# Nanobody substitutions against a Comamonas 4-alpha-L-fucosyltransferase

Target, 4-alpha-L-fucosyltransferase from Comamonas (possibly a single domain): MNTDIMRVEFSHHIDASEADAEGFYEYYYEYDIYRFTLGGLSLVVRSYSDTWEQASVLRLEEAGKSRPLQPKDLKMPLVQQAREHLQSLGKQELRWFNPRHARYDPL

Starting nanobody, numbered sequentially like the target: QVQLVESGGGLVQAGGSLRLSCAASGFIEGVWRMEWYRQAPGKEREGVAIIVSGGHGTRYADSVKGRFTISRDNAKNTVYLQMNSLKPEDTAVYYCNVYVKLDGGLTADYWGQGTQVTVSA

Predicted structure:
């Protein structure tokens, strides 16, 4: 049983063009990155500010290496606790890219 | 497989209003720009309206300024085109086009199938 407390790190990002004279941006998007760490594993999640109730799991990280999630990973304590944390923030549509289906699936 | 579905087109008399919708059929994220285009019979497709994510701007073709309004419902990932004071020359198939950010800094776009708007005199 892993009894460590999950750590949550948060960062806010803006990726945008410069605005023109009328205040129009050619592109603008804004998102948060959450990093959940438990027992030496980290789960990285992105949530765009425009669609704040959605979040996408990007990858798992361990010892400086990263990989996508596999279906078997969904039962990991890290993933379950991260889901609960995100849901407590109002994130109601959680997704992950499932390489076996080549699409985003519900978490 | 994300598909865009337009709806809300139809037949309306000049001076009337319609509201077009464009919604994704599956999960979509990283949308940074959404556009409406139209194509009348025998004419080239032309841009109508643009909205950039985050409330950072809209643009309109001169022919529709003051009559059309583009907006977005972020919770539903749906873009709208409110068309007021419609004229016969607004008759066209209307298409939505959505640009998304992919991993690695790449971009992609999606197109809807179109919805017919017919404005009678």
């Amino acid at each position: 049983m892993n009894t460590d407390i999950m750590r949550v790190e948060f960062s806010h990002h803006i990726d945008a063009s410069e605005a023109d004279a009328e205040g129009f941006y050619e592109y603008y998007y804004e998102y948060d990155i959450y990093r959940f760490t438990l027992g030496g594993l980290s789960l990285v999640v992105r949530s765009y500010s425009d669609t704040w109730e959605q979040a996408s799991v990007l990858r798992l990280e361990e010892a400086g290496k990263s990989r996508p999630l596999q279906p078997k990973d969904l039962k990991m304590p890290l993933v379950q606790q991260a889901r609960e944390h995100l849901q407590s923030l109002g994130k109601q549509e959680l997704r992950w890219f499932n390489p076996r289906h080549a699409r985003y699936d519900p978490l | 497989q994300v598909q865009l579905v337009e709806s809300g087109g139809g037949l309306v008399q000049a001076g009337g209003s319609l509201r077009l919708s464009c919604a994704a059929s599956g999960f979509i994220e990283g949308v940074w720009r959404m556009e409406w285009y139209r194509q009348a019979p025998g004419k080239e497709r032309e841009g109508v309206a643009i909205i950039v994510s985050g409330g950072h701007g809209t643009r309109y073709a001169d022919s529709v300024k003051g009559r059309f309004t583009i907006s977005r419902d972020n919770a539903k990932n749906t873009v709208y085109l409110q068309m007021n004071s419609l004229k016969p020359e607004d008759t066209a198939v209307y298409y939505c086009n959505v640009y998304v950010k992919l991993d690695g800094g790449l971009t992609a776009d999606y197109w809807g199938q179109g919805t017919q708007v017919t404005v009678s005199a």

All structures and effects on binding described here came from computation, and none was measured experimentally.

## Step 1: I50L + V52I

I50L + V52I was predicted to weaken binding. In the starting design, the first parent, V52 of CDR2 lay against target F24, Y25 and Y27, while I50 grazed F24. The variant could not be placed reliably, so its contacts offered no explanation.

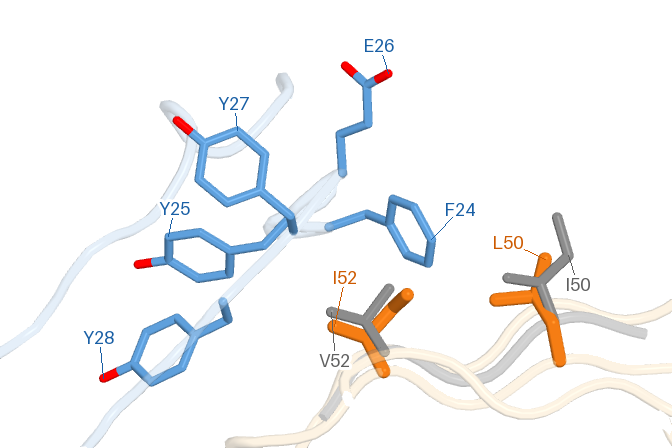
I50L and V52I near target F24, Y25 and Y27, with old side chains gray, new ones orange and target residues blue. The close-ups each come from a single predicted structure, whose polar contacts are dashed; the text follows the consensus of the predictions, so the two can differ.

## Step 2: F27I + K101N

Weaker binding was predicted for F27I + K101N. The parent's F27 (CDR1) rested on target Q54, E93, R95 and Y104, and its K101 (CDR3) formed a salt bridge with target D15. Asparagine lacks the charge for that bridge, though the variant's uncertain placement left the cause open.

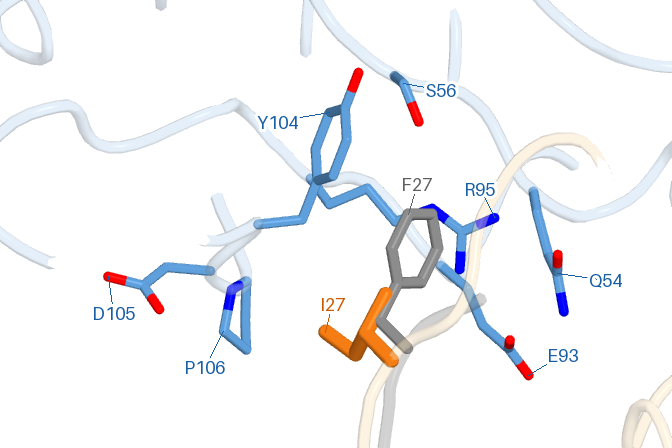
F27I beside target Q54, E93, R95 and Y104.

## Step 3: F27D + E29D

F27D + E29D was predicted to weaken binding. Binder E29 had paired with target R46, contacted Y48 and hydrogen-bonded to S56. Aspartate keeps the charge with less reach, and at 27 it replaced a hydrophobic ring. No dependable complex emerged to separate these effects.

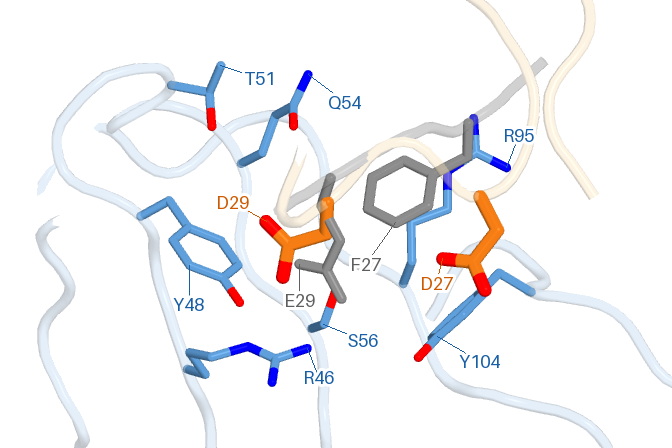
F27D and E29D, overlaid on the parent's pose, near target R46, Y48, S56 and R95.

## Step 4: K101L + D103Y

The prediction for K101L + D103Y was weaker binding. Both substitutions removed CDR3 charges that had formed salt bridges, K101 with target D15 and D103 with target R46. That may have cost binding, but the new arrangement was unresolved.

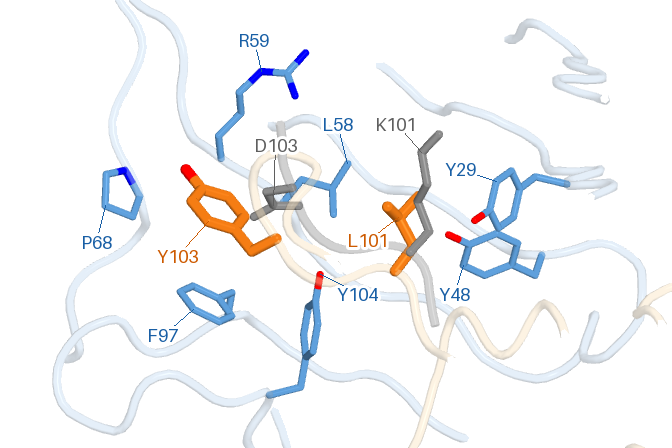
K101L and D103Y with target Y29, Y48, L58 and F97.

## Step 5: F27E + I28T + V52I

F27E + I28T + V52I was predicted to weaken binding greatly. It made CDR1 more polar, including at I28, which had brushed target Q54, and enlarged the residue facing target F24, Y25 and Y27. Without a trustworthy model, none could be singled out.

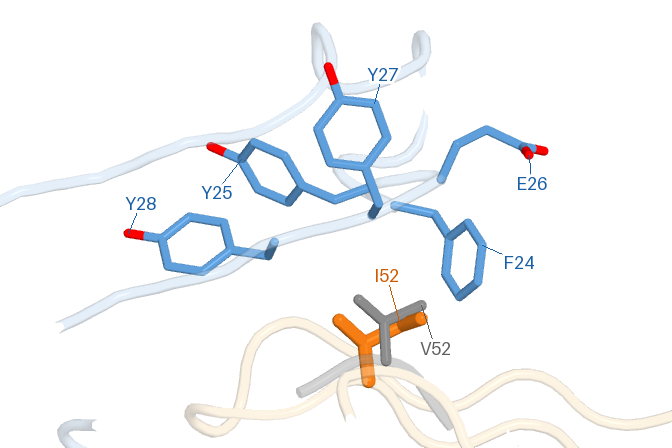
V52I beside target F24, Y25 and Y27.

## Step 6: K101H + G104E

K101H + G104E was predicted to strengthen binding and became the parent. H101 gave up lysine's bridge to target D15, but nestled against target Y29, Y31 and Y48 and hydrogen-bonded to Y48. A small polar ring plausibly suited this tyrosine cluster.

Binder position 104 made no persistent contact before or after. Elsewhere, binder I50 settled against target F24 and binder T107 against Y29, while binder V52 left Y27.

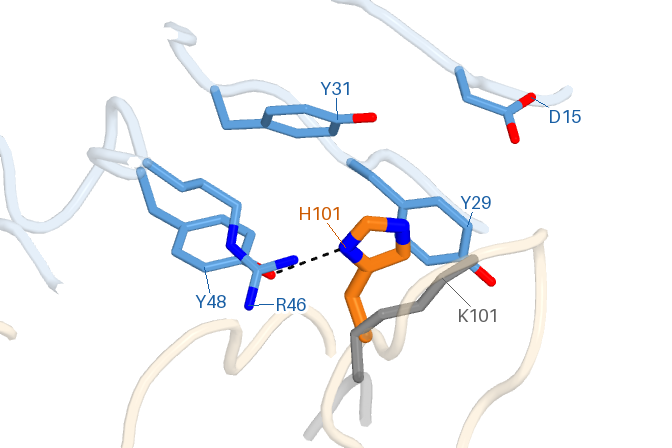
K101H among target D15, Y29, Y31 and Y48.

## Step 7: V52I + H101N + E104G

Much weaker binding was predicted for V52I + H101N + E104G. Asparagine can hydrogen-bond but lacks the ring that H101 had set among the target tyrosines. That explanation remained tentative, since positions 52 and 104 also changed and the placement was unreliable.

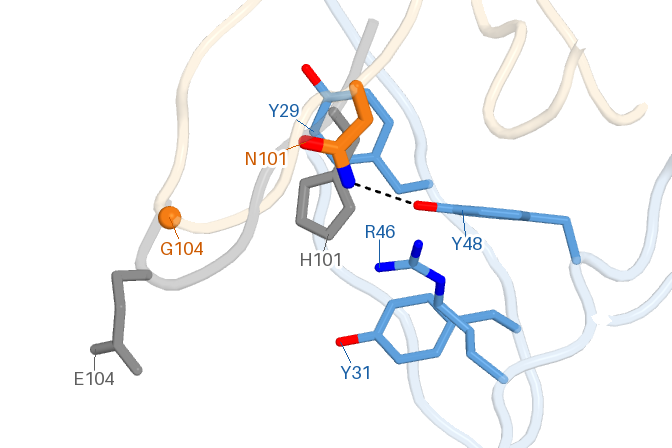
H101N and E104G, with target Y29, Y31, R46 and Y48.

## Step 8: G30D + S53G + H101F

G30D + S53G + H101F was predicted to weaken binding sharply, and gave no credible complex. The parent's G30 had only skimmed target Y48, and its S53 target Y28 and D50. Phenylalanine kept a ring at 101 but could not supply histidine's hydrogen bond to target Y48, one possible cost.

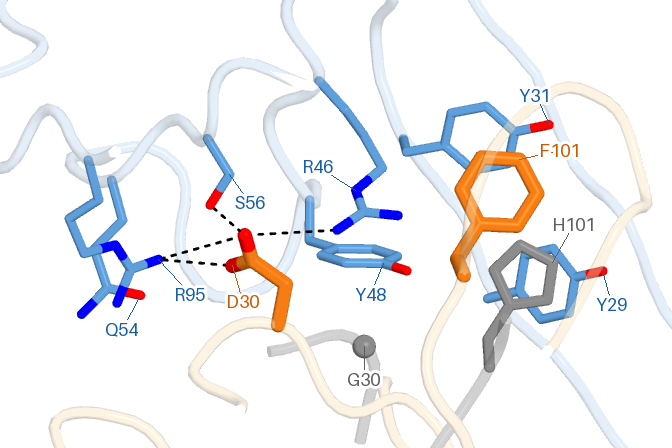
H101F and G30D near target Y29, Y31 and Y48.

## Step 9: G30Y + V52L + Y99N

Stronger binding was predicted for G30Y + V52L + Y99N, which was carried forward. Where glycine had offered almost nothing, binder Y30 lay against target Y29, Y48 and D50 and hydrogen-bonded to D50. Binder N99 added a hydrogen bond to target Y29, and L52 kept valine's contact with target F24.

The nanobody also repositioned: its F27 moved from target E93 and R95 to F97, and its E29 backbone bonded to R95. The new polar contacts probably helped, though none was isolated.

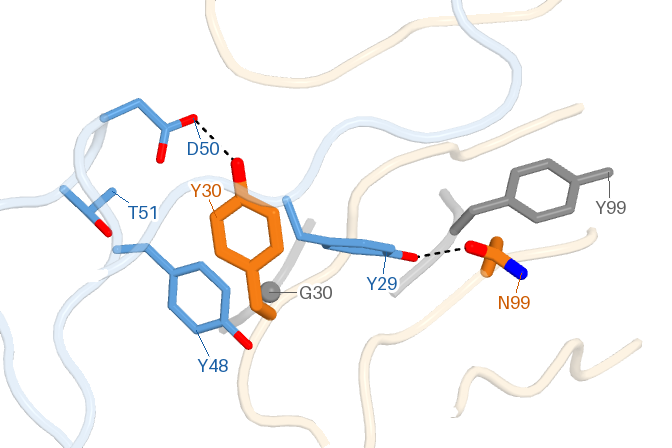
G30Y and Y99N with target Y29, Y48 and D50.

## Step 10: I28L + E29L + G105R

I28L + E29L + G105R was predicted to weaken binding severely. Leucine could not reproduce binder E29's salt bridge to target R46, and arginine added bulk where the G105 backbone had bonded to target D15. Either might have mattered, but the variant's position was uncertain.

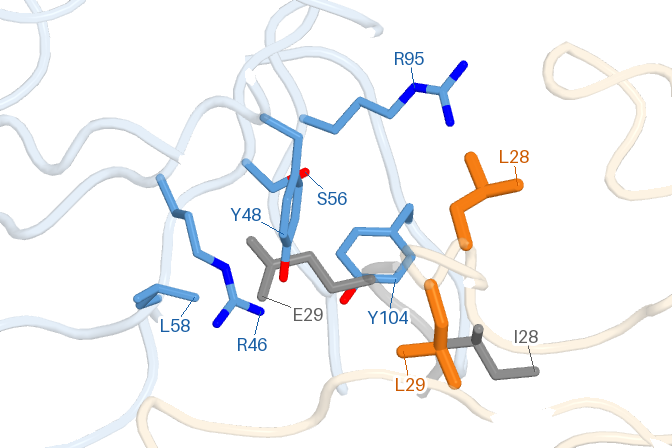
E29L and I28L near target R46, Y48, S56 and R95.

## Step 11: Y30G + H101R + E104F

For Y30G + H101R + E104F, predicted binding fell steeply. The variant lost the tyrosine bonded to target D50 and put a positive charge where H101 had been hydrogen-bonding to target R46 and Y48. Lost packing and repulsion from R46 were plausible causes, with no reliable model to confirm them.

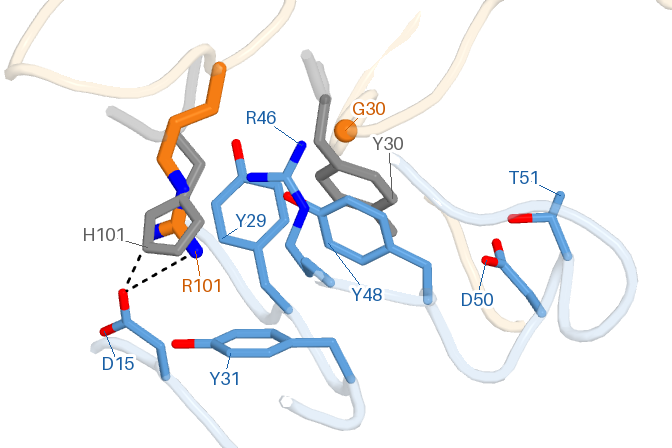
H101R and Y30G with target Y29, R46, Y48 and D50.

## Step 12: S53R + G105A

S53R + G105A was predicted to strengthen binding, and both substitutions were kept. In CDR2, serine's hydrogen bond to target D50 became a salt bridge from arginine, a natural partner for this acidic loop residue. In CDR3, A105 traded glycine's backbone bond to target D15 for contact with target Y27. Either could have contributed.

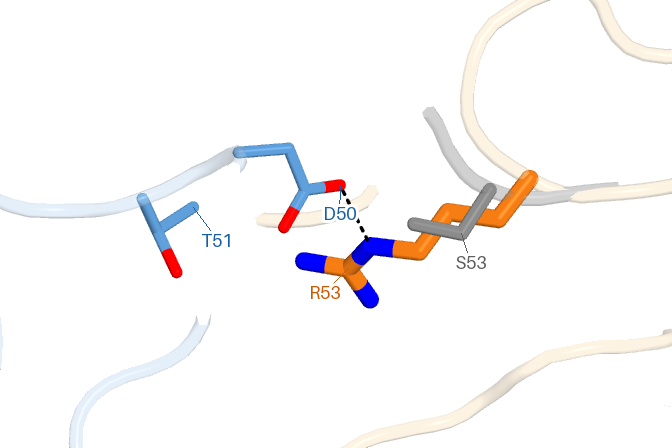
S53R beside target D50 and T51.

## Step 13: F27V + H101W

Binding was predicted to weaken with F27V + H101W. Binder V27 retained target F97 but lost Y104. W101 touched target D15, Y29 and Y31 but no longer contacted or bonded to Y48. The larger ring may have displaced CDR3, since binder A105 and T107 also lost target Y27 and Y29, respectively.

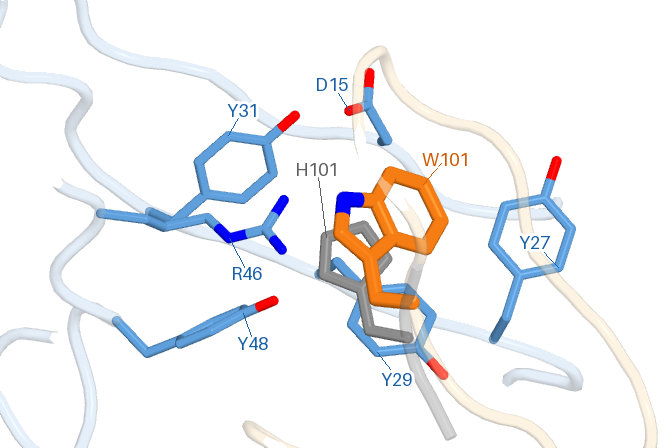
H101W among target D15, Y29, Y31 and Y48.

## Step 14: F27S + L52Y + T107S

F27S + L52Y + T107S was predicted to strengthen binding and became the parent. Binder S27 kept target F97 while losing Y104, Y52 lay against target F24 as leucine had, and S107 only grazed target Y29. These contacts did not explain the gain, but showed that position 27 could do without a ring.

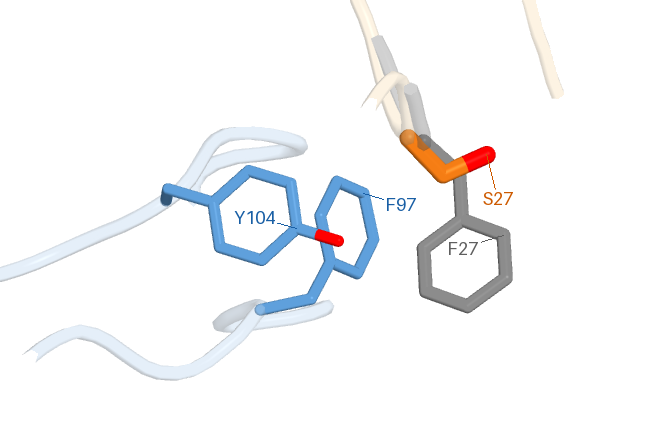
F27S with target F97 and Y104.

## Step 15: G26S + I28L

A large loss of binding was predicted for G26S + I28L. Both CDR1 residues lost their faint target contacts, and the nanobody shifted. Binder E29 lost target R46 and Y48, which new bonds from binder S27 to R95 and Y30 to S56 apparently did not offset. These peripheral positions may have supported the loop's shape.

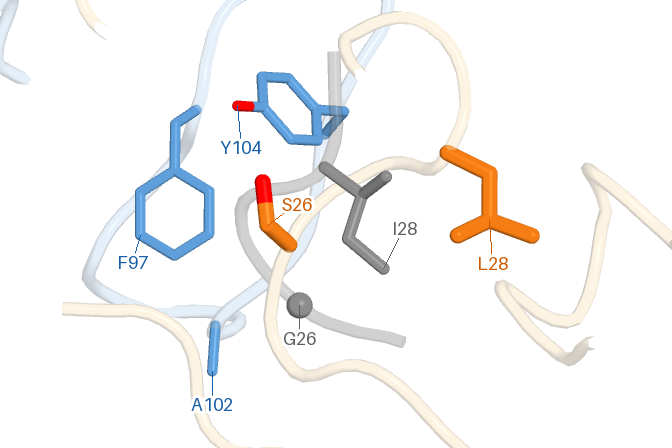
G26S and I28L near target F97, A102 and Y104.

## Step 16: Y30F + S107R

Y30F + S107R was predicted to weaken binding greatly. Binder F30 kept tyrosine's packing but, lacking the hydroxyl, lost the hydrogen bond to target D50. R107 gained a salt bridge to target D15 and contact with Y27 and Y29, while binder A105 lost Y27. The missing hydroxyl was a likely cost, though not tested alone.

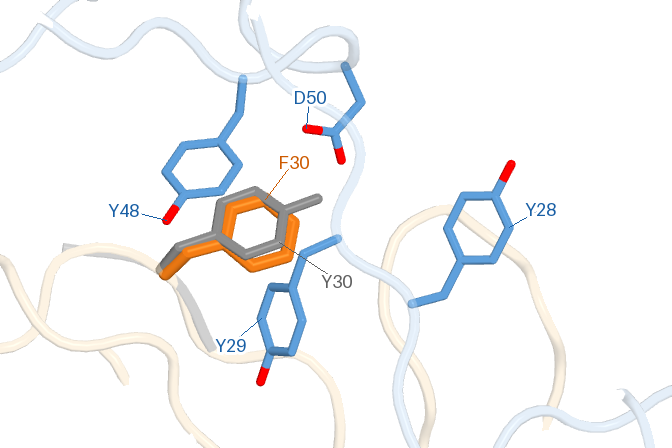
Y30F beside target Y29, Y48 and D50.

## Step 17: E29D + Y30F + L102Y

Predicted binding was far weaker with E29D + Y30F + L102Y. Binder D29 kept the bridge to target R46 and added one to R95, but F30 lost target D50 altogether. Y102 lacked leucine's backbone bond to target R46, and binder A105 left target Y27. As in step 16, an added salt bridge did not rescue a design without the Y30 hydroxyl.

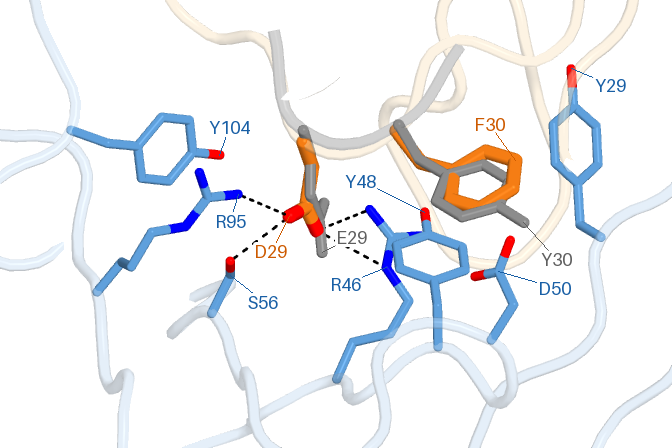
E29D and Y30F with target R46, Y48, D50 and R95.

## Step 18: G26E + I28M

G26E + I28M was predicted to weaken binding. Binder E26 reached target R103, while M28 made no lasting contact. Binder E29 exchanged its backbone bond to target R95 for a salt bridge, and A105 lost target Y27. These mixed changes gave no clear cause, though CDR1 again seemed sensitive at 26 and 28.

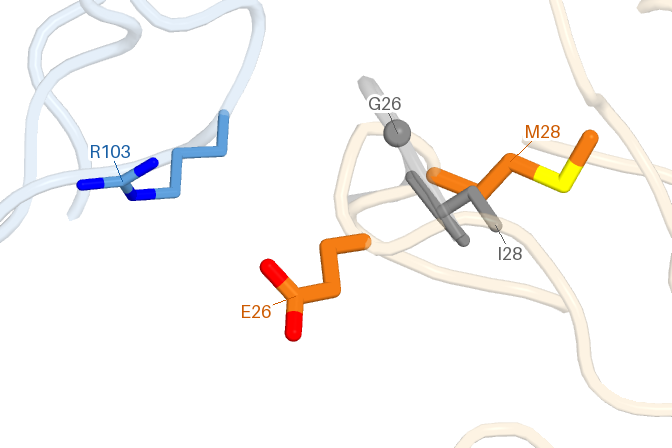
G26E and I28M near target R103, with the old binder overlaid on the new pose.

## Step 19: L102I + S107K

Weaker binding was predicted for L102I + S107K. Binder I102 preserved the backbone bond to target R46. K107 bridged to target D15 and lay against Y27 and Y29, while binder A105 lost Y27. As with arginine, a long side chain at 107 may have disturbed that neighboring contact.

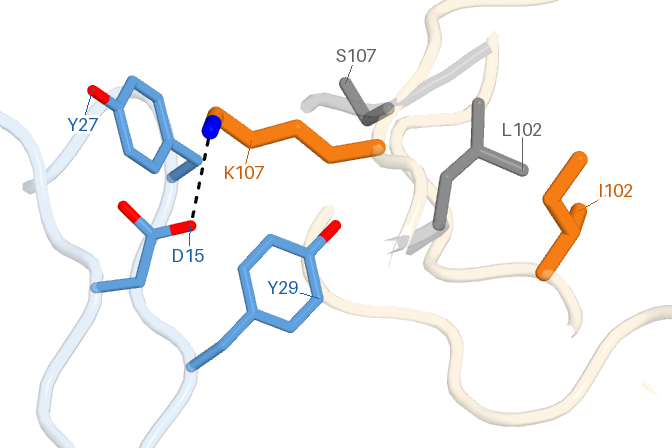
S107K and L102I, with target D15, Y27 and Y29.

## The resulting design

The best design came from step 14, with a confidently modelled interface and much stronger predicted binding than the start. It carried F27S + G30Y + V52Y + S53R + Y99N + K101H + G104E + G105A + T107S.

Final sequence: QVQLVESGGGLVQAGGSLRLSCAASGSIEYVWRMEWYRQAPGKEREGVAIIYRGGHGTRYADSVKGRFTISRDNAKNTVYLQMNSLKPEDTAVYYCNVNVHLDEALSADYWGQGTQVTVSA

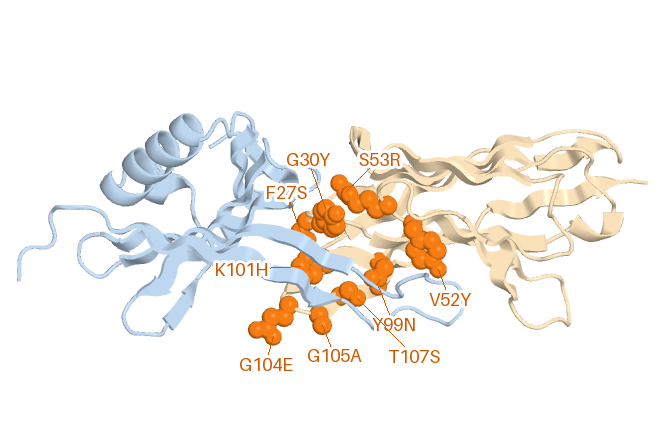
The final complex, with the target pale blue, the binder pale orange and substituted side chains as orange spheres.

## What the target wants from a binder

The predictions favored rings that could also hydrogen-bond against the target's tyrosine-rich surface: binder H101 among Y29, Y31 and Y48, and binder Y30 reaching D50. Binder N99 bonded to target Y29, while the unchanged W32 covered target Y25 and Y27 through Y29. Leucine or tyrosine at binder 52 suited target F24, and a small alanine at 105 met target Y27.

Complementary charges surrounded these contacts. Binder E29 paired with target R46, R53 with D50, R33 with E26, and R59 with D20 and E22.

The predictions disfavored designs that replaced binder H101, Y30 or E29, altered G26 or I28, or carried isoleucine at 52 or a long basic residue at 107. Because substitutions always came in combination, these preferences were inferences. Extra salt bridges, notably to target D15, did not by themselves ensure stronger predicted binding.